User: At the centre of this site, an arginine on one of the target's helices meets a nanobody's CDR2. The target is an ankyrin repeat domain-containing protein from Actinomycetes.

Target sequence: MSEPDSTSSEPVELRRRAARGDQDAIDELVELAGSRHDLDELRSFADAGSSDAVDILVELAGERGDRAELQRLAAAGSQDAADILEELDS

Starting nanobody: QVQLQESGGGLVQAGGSLRLSCAASGSSGSFLLMGWYRQAPGKQREFVAISFGGNVEYAGSVKGRFTISRDNAKNTVYLQMNSLEPEDTAVYYCNVLYKLKAYWGQGTQVTVSA

Structure prediction before any mutation:
């Protein structure tokens, strides 16, 4: 990490903006959680209604062959998770 | 529909303390984010504190004097305000992020006299 200030949106500031309903800040927080593989935070956003968070969770579960996570996501309504799960089980 | 009810505001002398409460109703489950903002006369609404997941964050001007906490069972967020100064005089608003949208209370007045 050579320059921390190349990003104008620190996680602390993003959370302040998200608290006010700033949708760009919410999207950035989801992307940051994804890049850090923070599954708990991603699940929290998914539960709050973020389709981007669901997509990231499905992608990560698929890459890892995480059958249990794919089952949970499919049960919660993700068709992509169900499709991936079928391919893994075949 | 989420509804927020603030309480605990009032008039206090400088150096005093107040505890604000904000109860959320009309939702199921807990909130991802609960917080406090304030607006002084003639100024823009400014950030005071938020609780997000297991973390808390404060504006620099209140850090060390104010403490945010929450009771998830009651869907209530609190703001303990110690060492109050006249510059803390404002309408204090609680807010929540629910279904990725912000909901705000009507505000509670805090007045700190010299």
């Amino acid at each position: 990490m050579s320059e921390p200030d190349s990003t104008s949106s620190e996680p602390v500031e993003l959370r302040r903006r998200a608290a006010r309903g700033d949708q760009d800040a919410i999207d950035e927080l989801v992307e940051l959680a994804g890049s850090r593989h923070d599954l708990d935070e991603l699940r929290s956003f998914a539960d709050a209604g973020s389709s981007d968070a669901v997509d990231i969770l499905v992608e990560l579960a698929g890459e890892r062959g995480d059958r249990a996570e794919l089952q949970r996501l499919a049960a919660a309504g993700s068709q992509d998770a169900a499709d991936i799960l079928e391919e893994l089980d075949s | 529909q989420v509804q927020l009810q603030e309480s605990g505001g009032g008039l206090v002398q400088a150096g005093g303390s107040l505890r604000l409460s904000c109860a959320a109703s009309g939702s199921s489950g807990s909130f991802l984010l609960m917080g406090w903002y304030r607006q002084a006369p003639g100024k823009q609404r400014e950030f005071v504190a938020i609780s997000f997941g297991g973390n808390v964050e404060y504006a620099g001007s209140v850090k060390g004097r104010f403490t945010i906490s929450r009771d998830n069972a009651k869907n209530t967020v609190y703001l303990q305000m110690n060492s109050l100064e006249p510059e803390d005089t404002a309408v204090y608003y609680c807010n929540v992020l629910y279904k990725l949208k912000a909901y705000w209370g009507q505000g509670t007045q805090v007045t700190v006299s010299a």

How should I read the comparisons?

Advisor: All structures and binding effects here come from computation, not measurement. That arginine is target R15, and numbering runs sequentially along each chain, without an antibody scheme. Every swap is in the binder, and each variant is compared with the working design, the best so far.

User: Take L32I, K99L, L100S and A102K together. L32 rests on target S44 and F45, K99 grazes A48, and A102 lies against R20. L100 contacts target I26, A48, G49 and S50, with a backbone hydrogen bond to Q23. Which way does affinity move?

Advisor: Sharply downward, by prediction. No reliable pose emerges. Losing leucine's bulk or putting lysine beside target R20 could hurt, but the swaps cannot be judged separately.

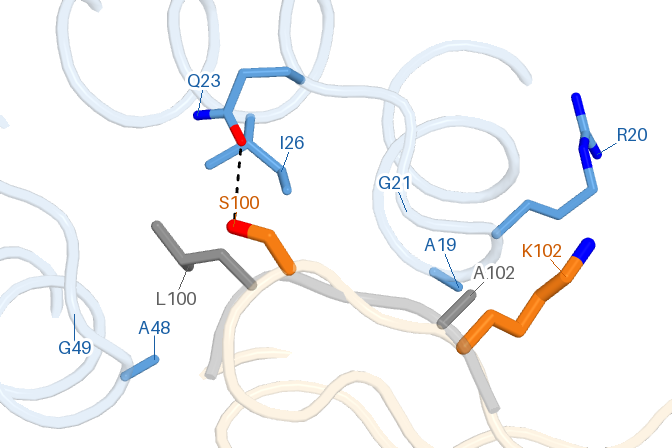
L100S and A102K near target R20, Q23 and I26, with old side chains gray, new ones orange and target residues blue. These views use one predicted model apiece and draw its polar contacts as dashes; the text follows the consensus of the predictions, so the two can differ.

User: E57 in CDR2 touches target V12 and forms a salt bridge with R15. How would E57D fare?

Advisor: Likely better, so it enters the working design. Aspartate keeps both contacts, and binder N55 now leans on target R15. The shorter acid may let the loop settle closer around the arginine.

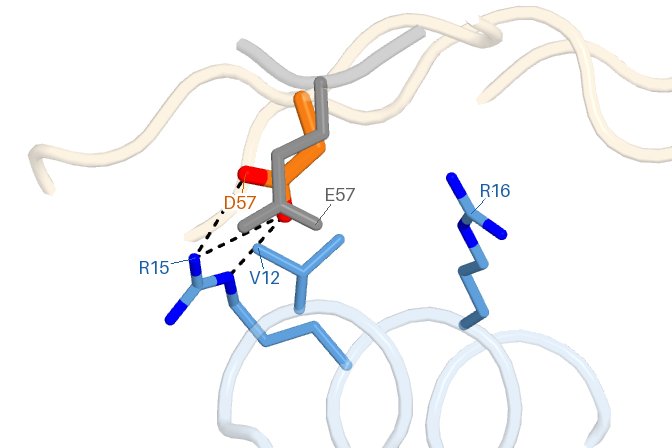
E57D beside target V12, R15 and R16.

User: Should D57A, at that same contact with target V12 and R15, bind worse?

Advisor: Yes, far worse in the prediction, with no dependable pose. Alanine lacks both the charge and the reach, which probably leaves the arginine poorly partnered.

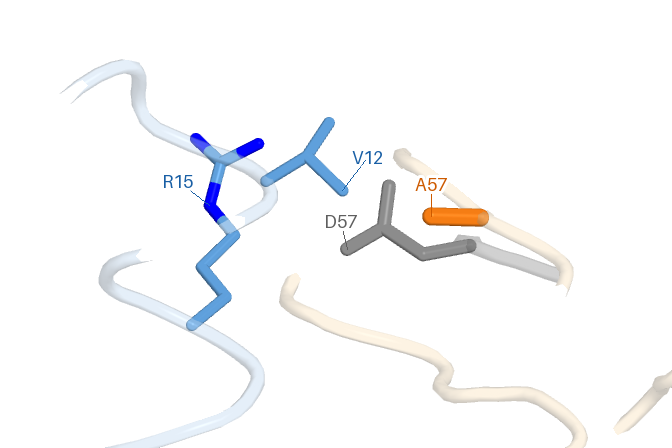
D57A beside target V12 and R15.

User: G53 in CDR2 has no lasting target contact. Where does G53N take affinity?

Advisor: It is predicted to stay put. Asparagine hydrogen-bonds to target S44, but perhaps that only replaces a bond to water. The swap is not kept.

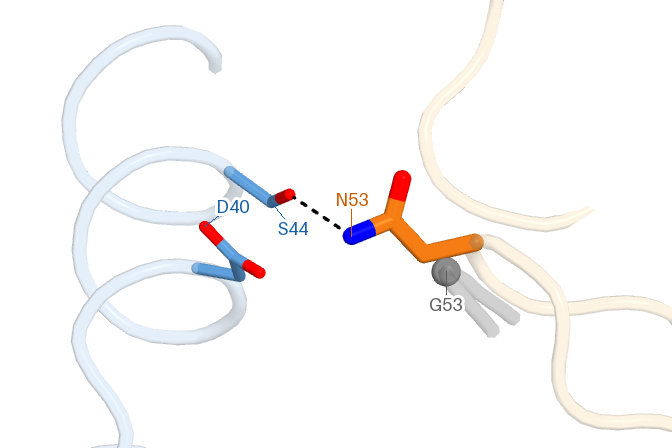
G53N near target D40 and S44.

User: L33 in CDR1 sits on target A19. How would L33I compare?

Advisor: Likely on par, so leucine stays for now. Isoleucine covers target A18 as well, but binder Y37 leaves A19, and binder D57 trades R15 for R16. Despite new backbone hydrogen bonds elsewhere, gains and losses seem to cancel.

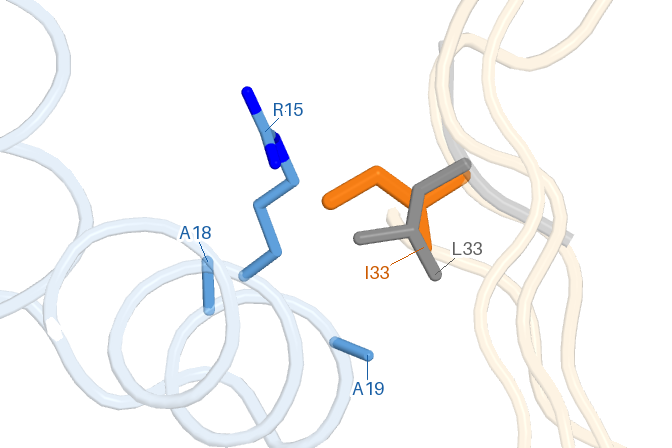
L33I beside target R15, A18 and A19.

User: N95 in CDR3 hydrogen-bonds to the backbone of target A19. Should N95A bind worse?

Advisor: Yes, it is expected to be much worse, and no trustworthy pose forms. Alanine's side chain cannot make that bond, which may be what positions the binder on this helix.

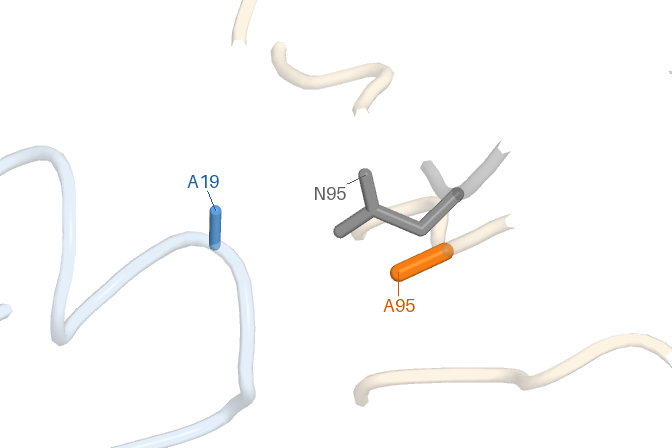
N95A beside target A19.

User: Now combine L33I, G53N, G54R and K99Q. L33 touches target A19, neither glycine holds a contact, and K99 brushes A48. Which way does affinity go?

Advisor: Upward in the model, and all four are carried forward. I33 covers target A18 and A19, N53 skims D40, E41 and S44, R54 forms a salt bridge with D40, and Q99 still brushes A48. Arginine suits that acidic patch, but no single swap can claim the gain.

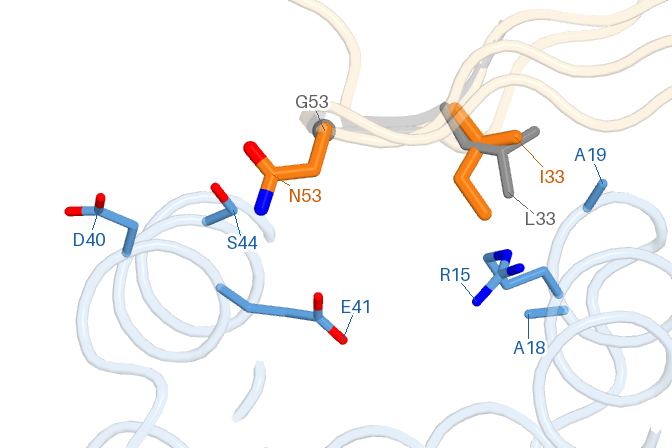
L33I and G53N near target A18, A19, D40, E41 and S44.

User: R54 now pairs with target D40. How would R54L fare?

Advisor: Likely level with the working design, which keeps arginine. Leucine finds no stable contact, while binder I50 reaches target R16 and binder D57 switches from R15 to R16. The bridge to D40 appears dispensable.

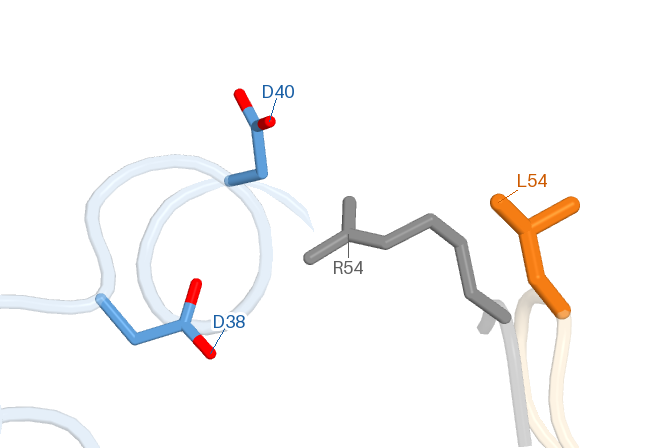
R54L near target D38 and D40.

User: L100 in CDR3 lies between target I26 and the A48 to S50 stretch, its backbone bonded to Q23. Should L100G bind worse?

Advisor: Yes, the prediction is far worse, without a credible pose. Glycine probably leaves that space empty and loosens the loop.

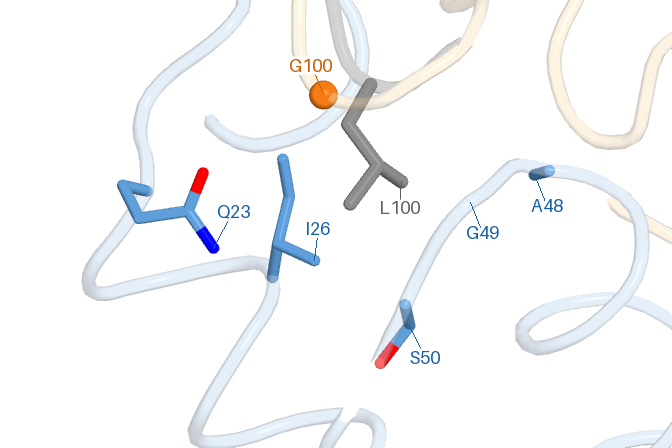
L100G among target Q23, I26, A48, G49 and S50.

User: A102 in CDR3 rests against target R20. What does A102Q do to affinity?

Advisor: Predicted affinity falls steeply. Glutamine still touches R20 and hydrogen-bonds to the backbone of target A19 and R20. However, binder N95 loses its bond to A19, and binder Y37 loses its bond to R16 and its contact with R20. The larger side chain seems to displace more useful interactions.

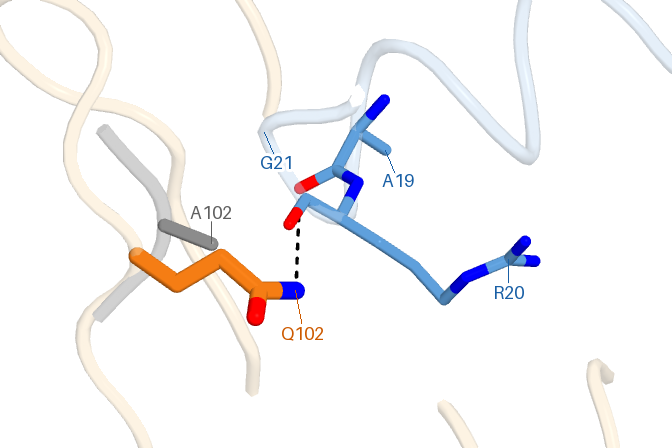
A102Q beside target A19, R20 and G21.

User: How would L100N fare in leucine's place among target Q23, I26 and A48 to S50?

Advisor: Likely far worse. Asparagine retains only the I26 contact, although binder Q99 gains a backbone bond to target A48. It is close to leucine in size, so its polarity is probably the problem.

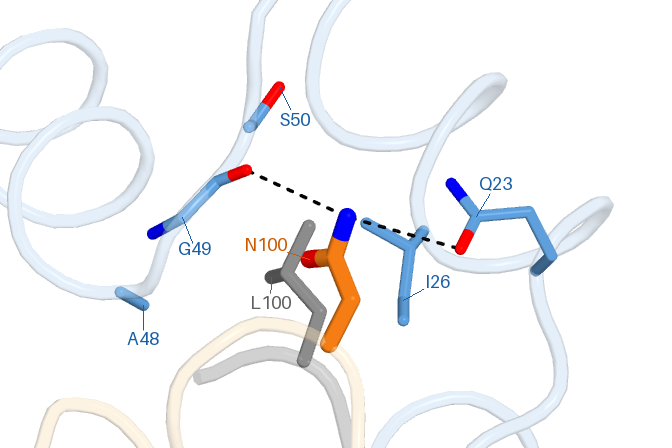
L100N among target Q23, I26, A48, G49 and S50.

User: Y58 in CDR2 only grazes target R16. Should Y58E bind worse?

Advisor: No, it is predicted to bind about equally, and is set aside. Glutamate finds no lasting partner, while binder I50 gains target A19 and binder N55 leaves R15. Merely putting an acid near the arginines seems insufficient.

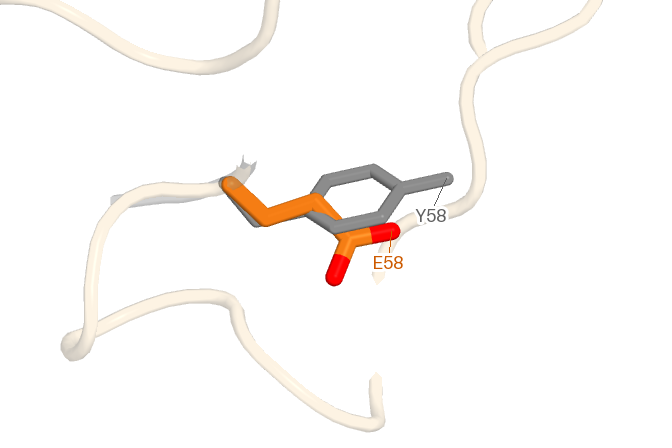
Y58E, with no target residue close enough to draw.

User: I50 in CDR2 presses against target R15. Which way does I50V move affinity?

Advisor: Downward, as computed. Valine only skims target R15 and A19. Arginine's stem offers a nonpolar surface, and isoleucine's extra carbon probably helps reach it.

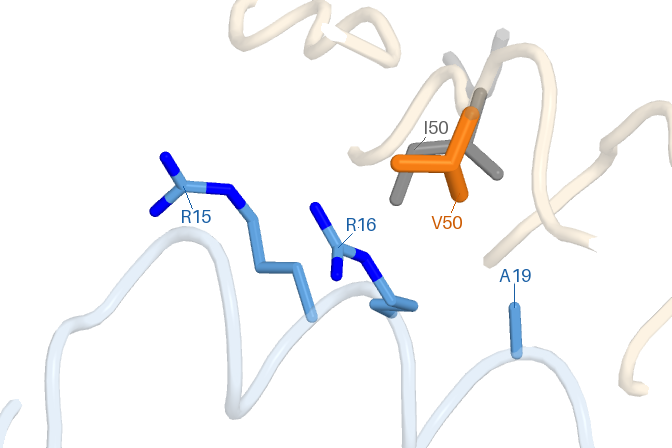
I50V near target R15, R16 and A19.

User: D57 touches target V12 and pairs with R15. How would D57L compare?

Advisor: Likely worse. Leucine touches both but cannot form the salt bridge, and binder N55 leaves R15, though binder I50 gains target A19. Nonpolar contact apparently replaces the charge only in part.

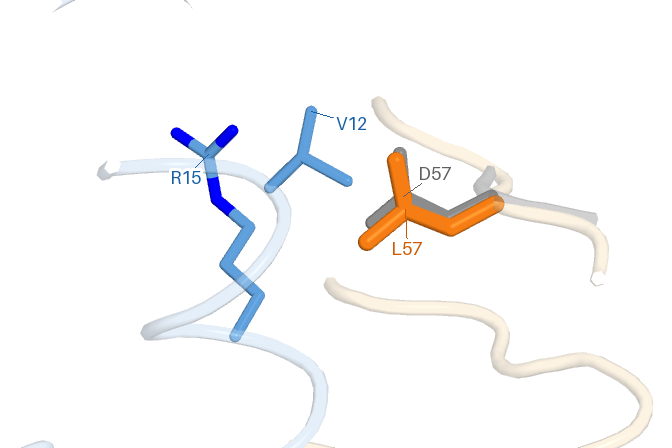
D57L beside target V12 and R15.

User: Should D57I, facing the same target V12 and R15, bind worse than the working design?

Advisor: Yes, it is also predicted to be worse. Isoleucine contacts both, and again the salt bridge and binder N55's contact disappear. Different branching does not seem to make up for the missing acid.

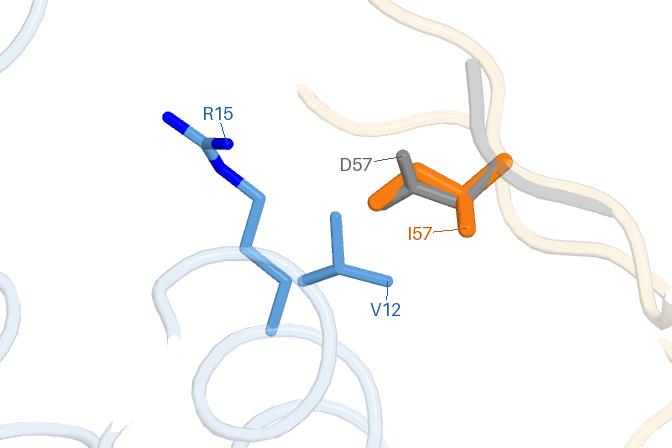
D57I beside target V12 and R15.

User: Consider R54Y, D57E, N95I and L100P together. The old residues engage target D40, V12 and R15, A19, and the patch around I26, respectively. Where does affinity go?

Advisor: Far downward in the prediction, with no convincing pose. Isoleucine cannot make N95's side-chain bond, and proline constrains the backbone, but the blame cannot be apportioned.

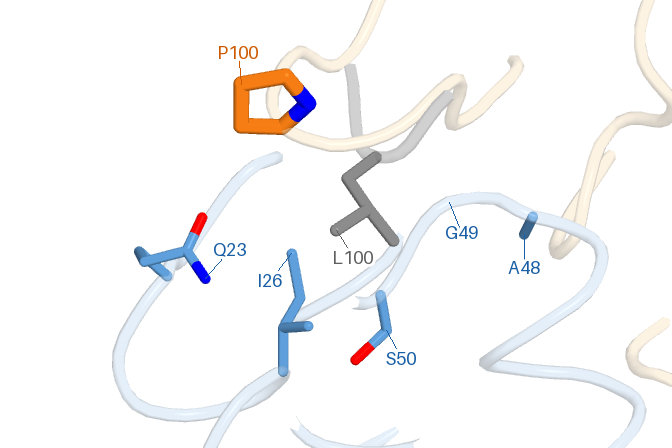
L100P among target Q23, I26, A48, G49 and S50.

User: How about L32N, N53S, D57E and N95T? L32 covers target S44, F45 and A48, N53 skims D40, E41 and S44, D57 meets V12 and R15, and N95 bonds to A19.

Advisor: Likely far worse, and the binder shifts position. N32 touches target S44 and hydrogen-bonds to D47 but leaves F45, while S53 grazes D40 and S44. E57 touches V12 and R15 without a salt bridge, and T95 hardly reaches A19. Binder I50 also leaves target R15. These losses plausibly add up, though no swap is isolated.

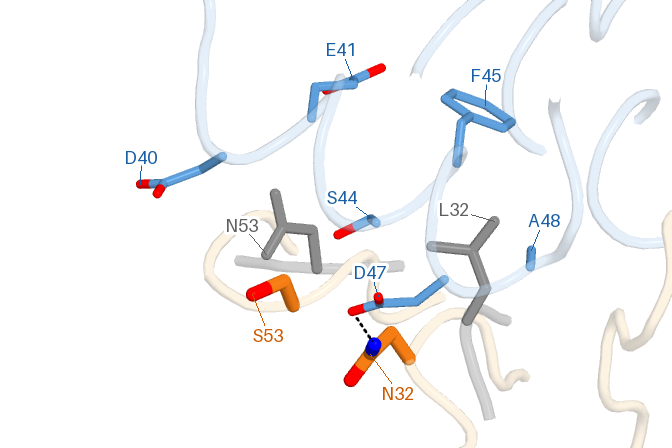
L32N and N53S near target D40, S44, F45, D47 and A48.

User: F31 in CDR1 has no consistent target contact. Should F31I bind worse?

Advisor: No, it is predicted to bind better, and it joins the working design. Isoleucine makes no lasting contact either, so the contacts do not explain the gain.

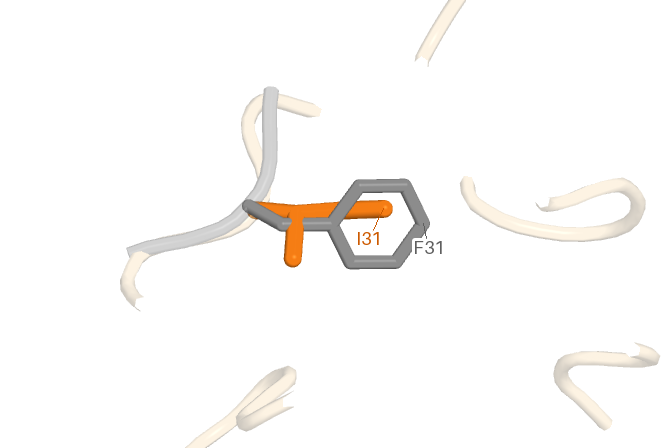
F31I, with no target residue close enough to draw.

User: L100 still spans target I26 and A48 to S50 and bonds to Q23. Which way does L100V move affinity?

Advisor: Strongly downward, by prediction. Valine keeps the Q23 bond and the I26 contact and adds a backbone bond to target A48, but no longer nestles against A48 to S50. Binder N55 and D57 also leave target R15, with D57 turning to R16. Being hydrophobic seems insufficient here without leucine's reach.

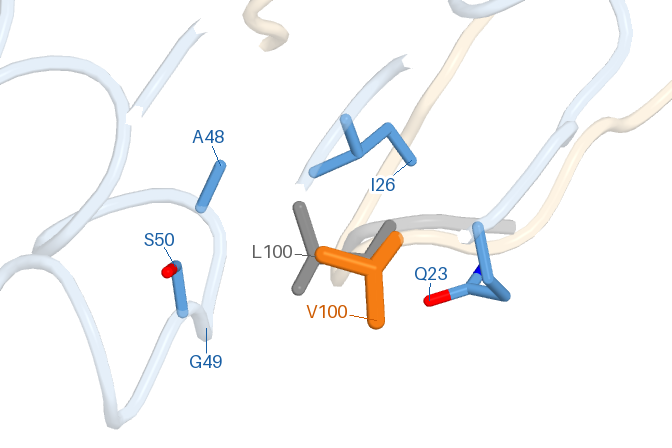
L100V among target Q23, I26, A48, G49 and S50.

User: Which design comes out best overall?

Advisor: The one carrying F31I, L33I, G53N, G54R, E57D and K99Q. It is predicted to bind far better than the start, with moderate confidence in the interface. In this model, binder N53 hydrogen-bonds to target S44, and binder R54 pairs with target D38 rather than D40.

Final sequence: QVQLQESGGGLVQAGGSLRLSCAASGSSGSILIMGWYRQAPGKQREFVAISFNRNVDYAGSVKGRFTISRDNAKNTVYLQMNSLEPEDTAVYYCNVLYQLKAYWGQGTQVTVSA

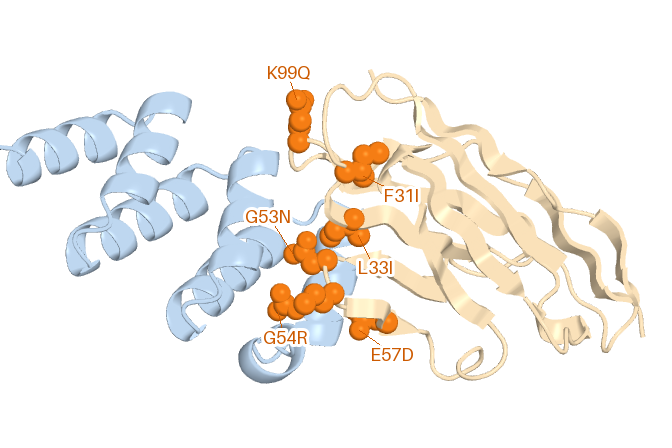
The final complex, with the target pale blue, the binder pale orange and changed side chains as orange spheres.

User: So what does this target want from a binder?

Advisor: The predictions favor a short acid at binder position 57 facing target R15, with isoleucine at 50 against the same arginine. They favor asparagine at 95 for the backbone of target A19, a small residue at 102 beside R20, and leucine at 100 between I26 and A48 to S50. Binder L32, Y37, F47, F52, L97 and W104 also line the interface, though none is tested alone. Isoleucine is preferred to phenylalanine at 31 for unclear reasons, while 33, 53, 54 and 58 tolerate the single swaps tried.

They argue against removing the charge at 57, shortening 50 or 95, putting glutamine at 102, or making 100 smaller or polar. A new hydrogen bond or salt bridge is not enough in itself, especially when it disturbs the contacts already holding the binder in place.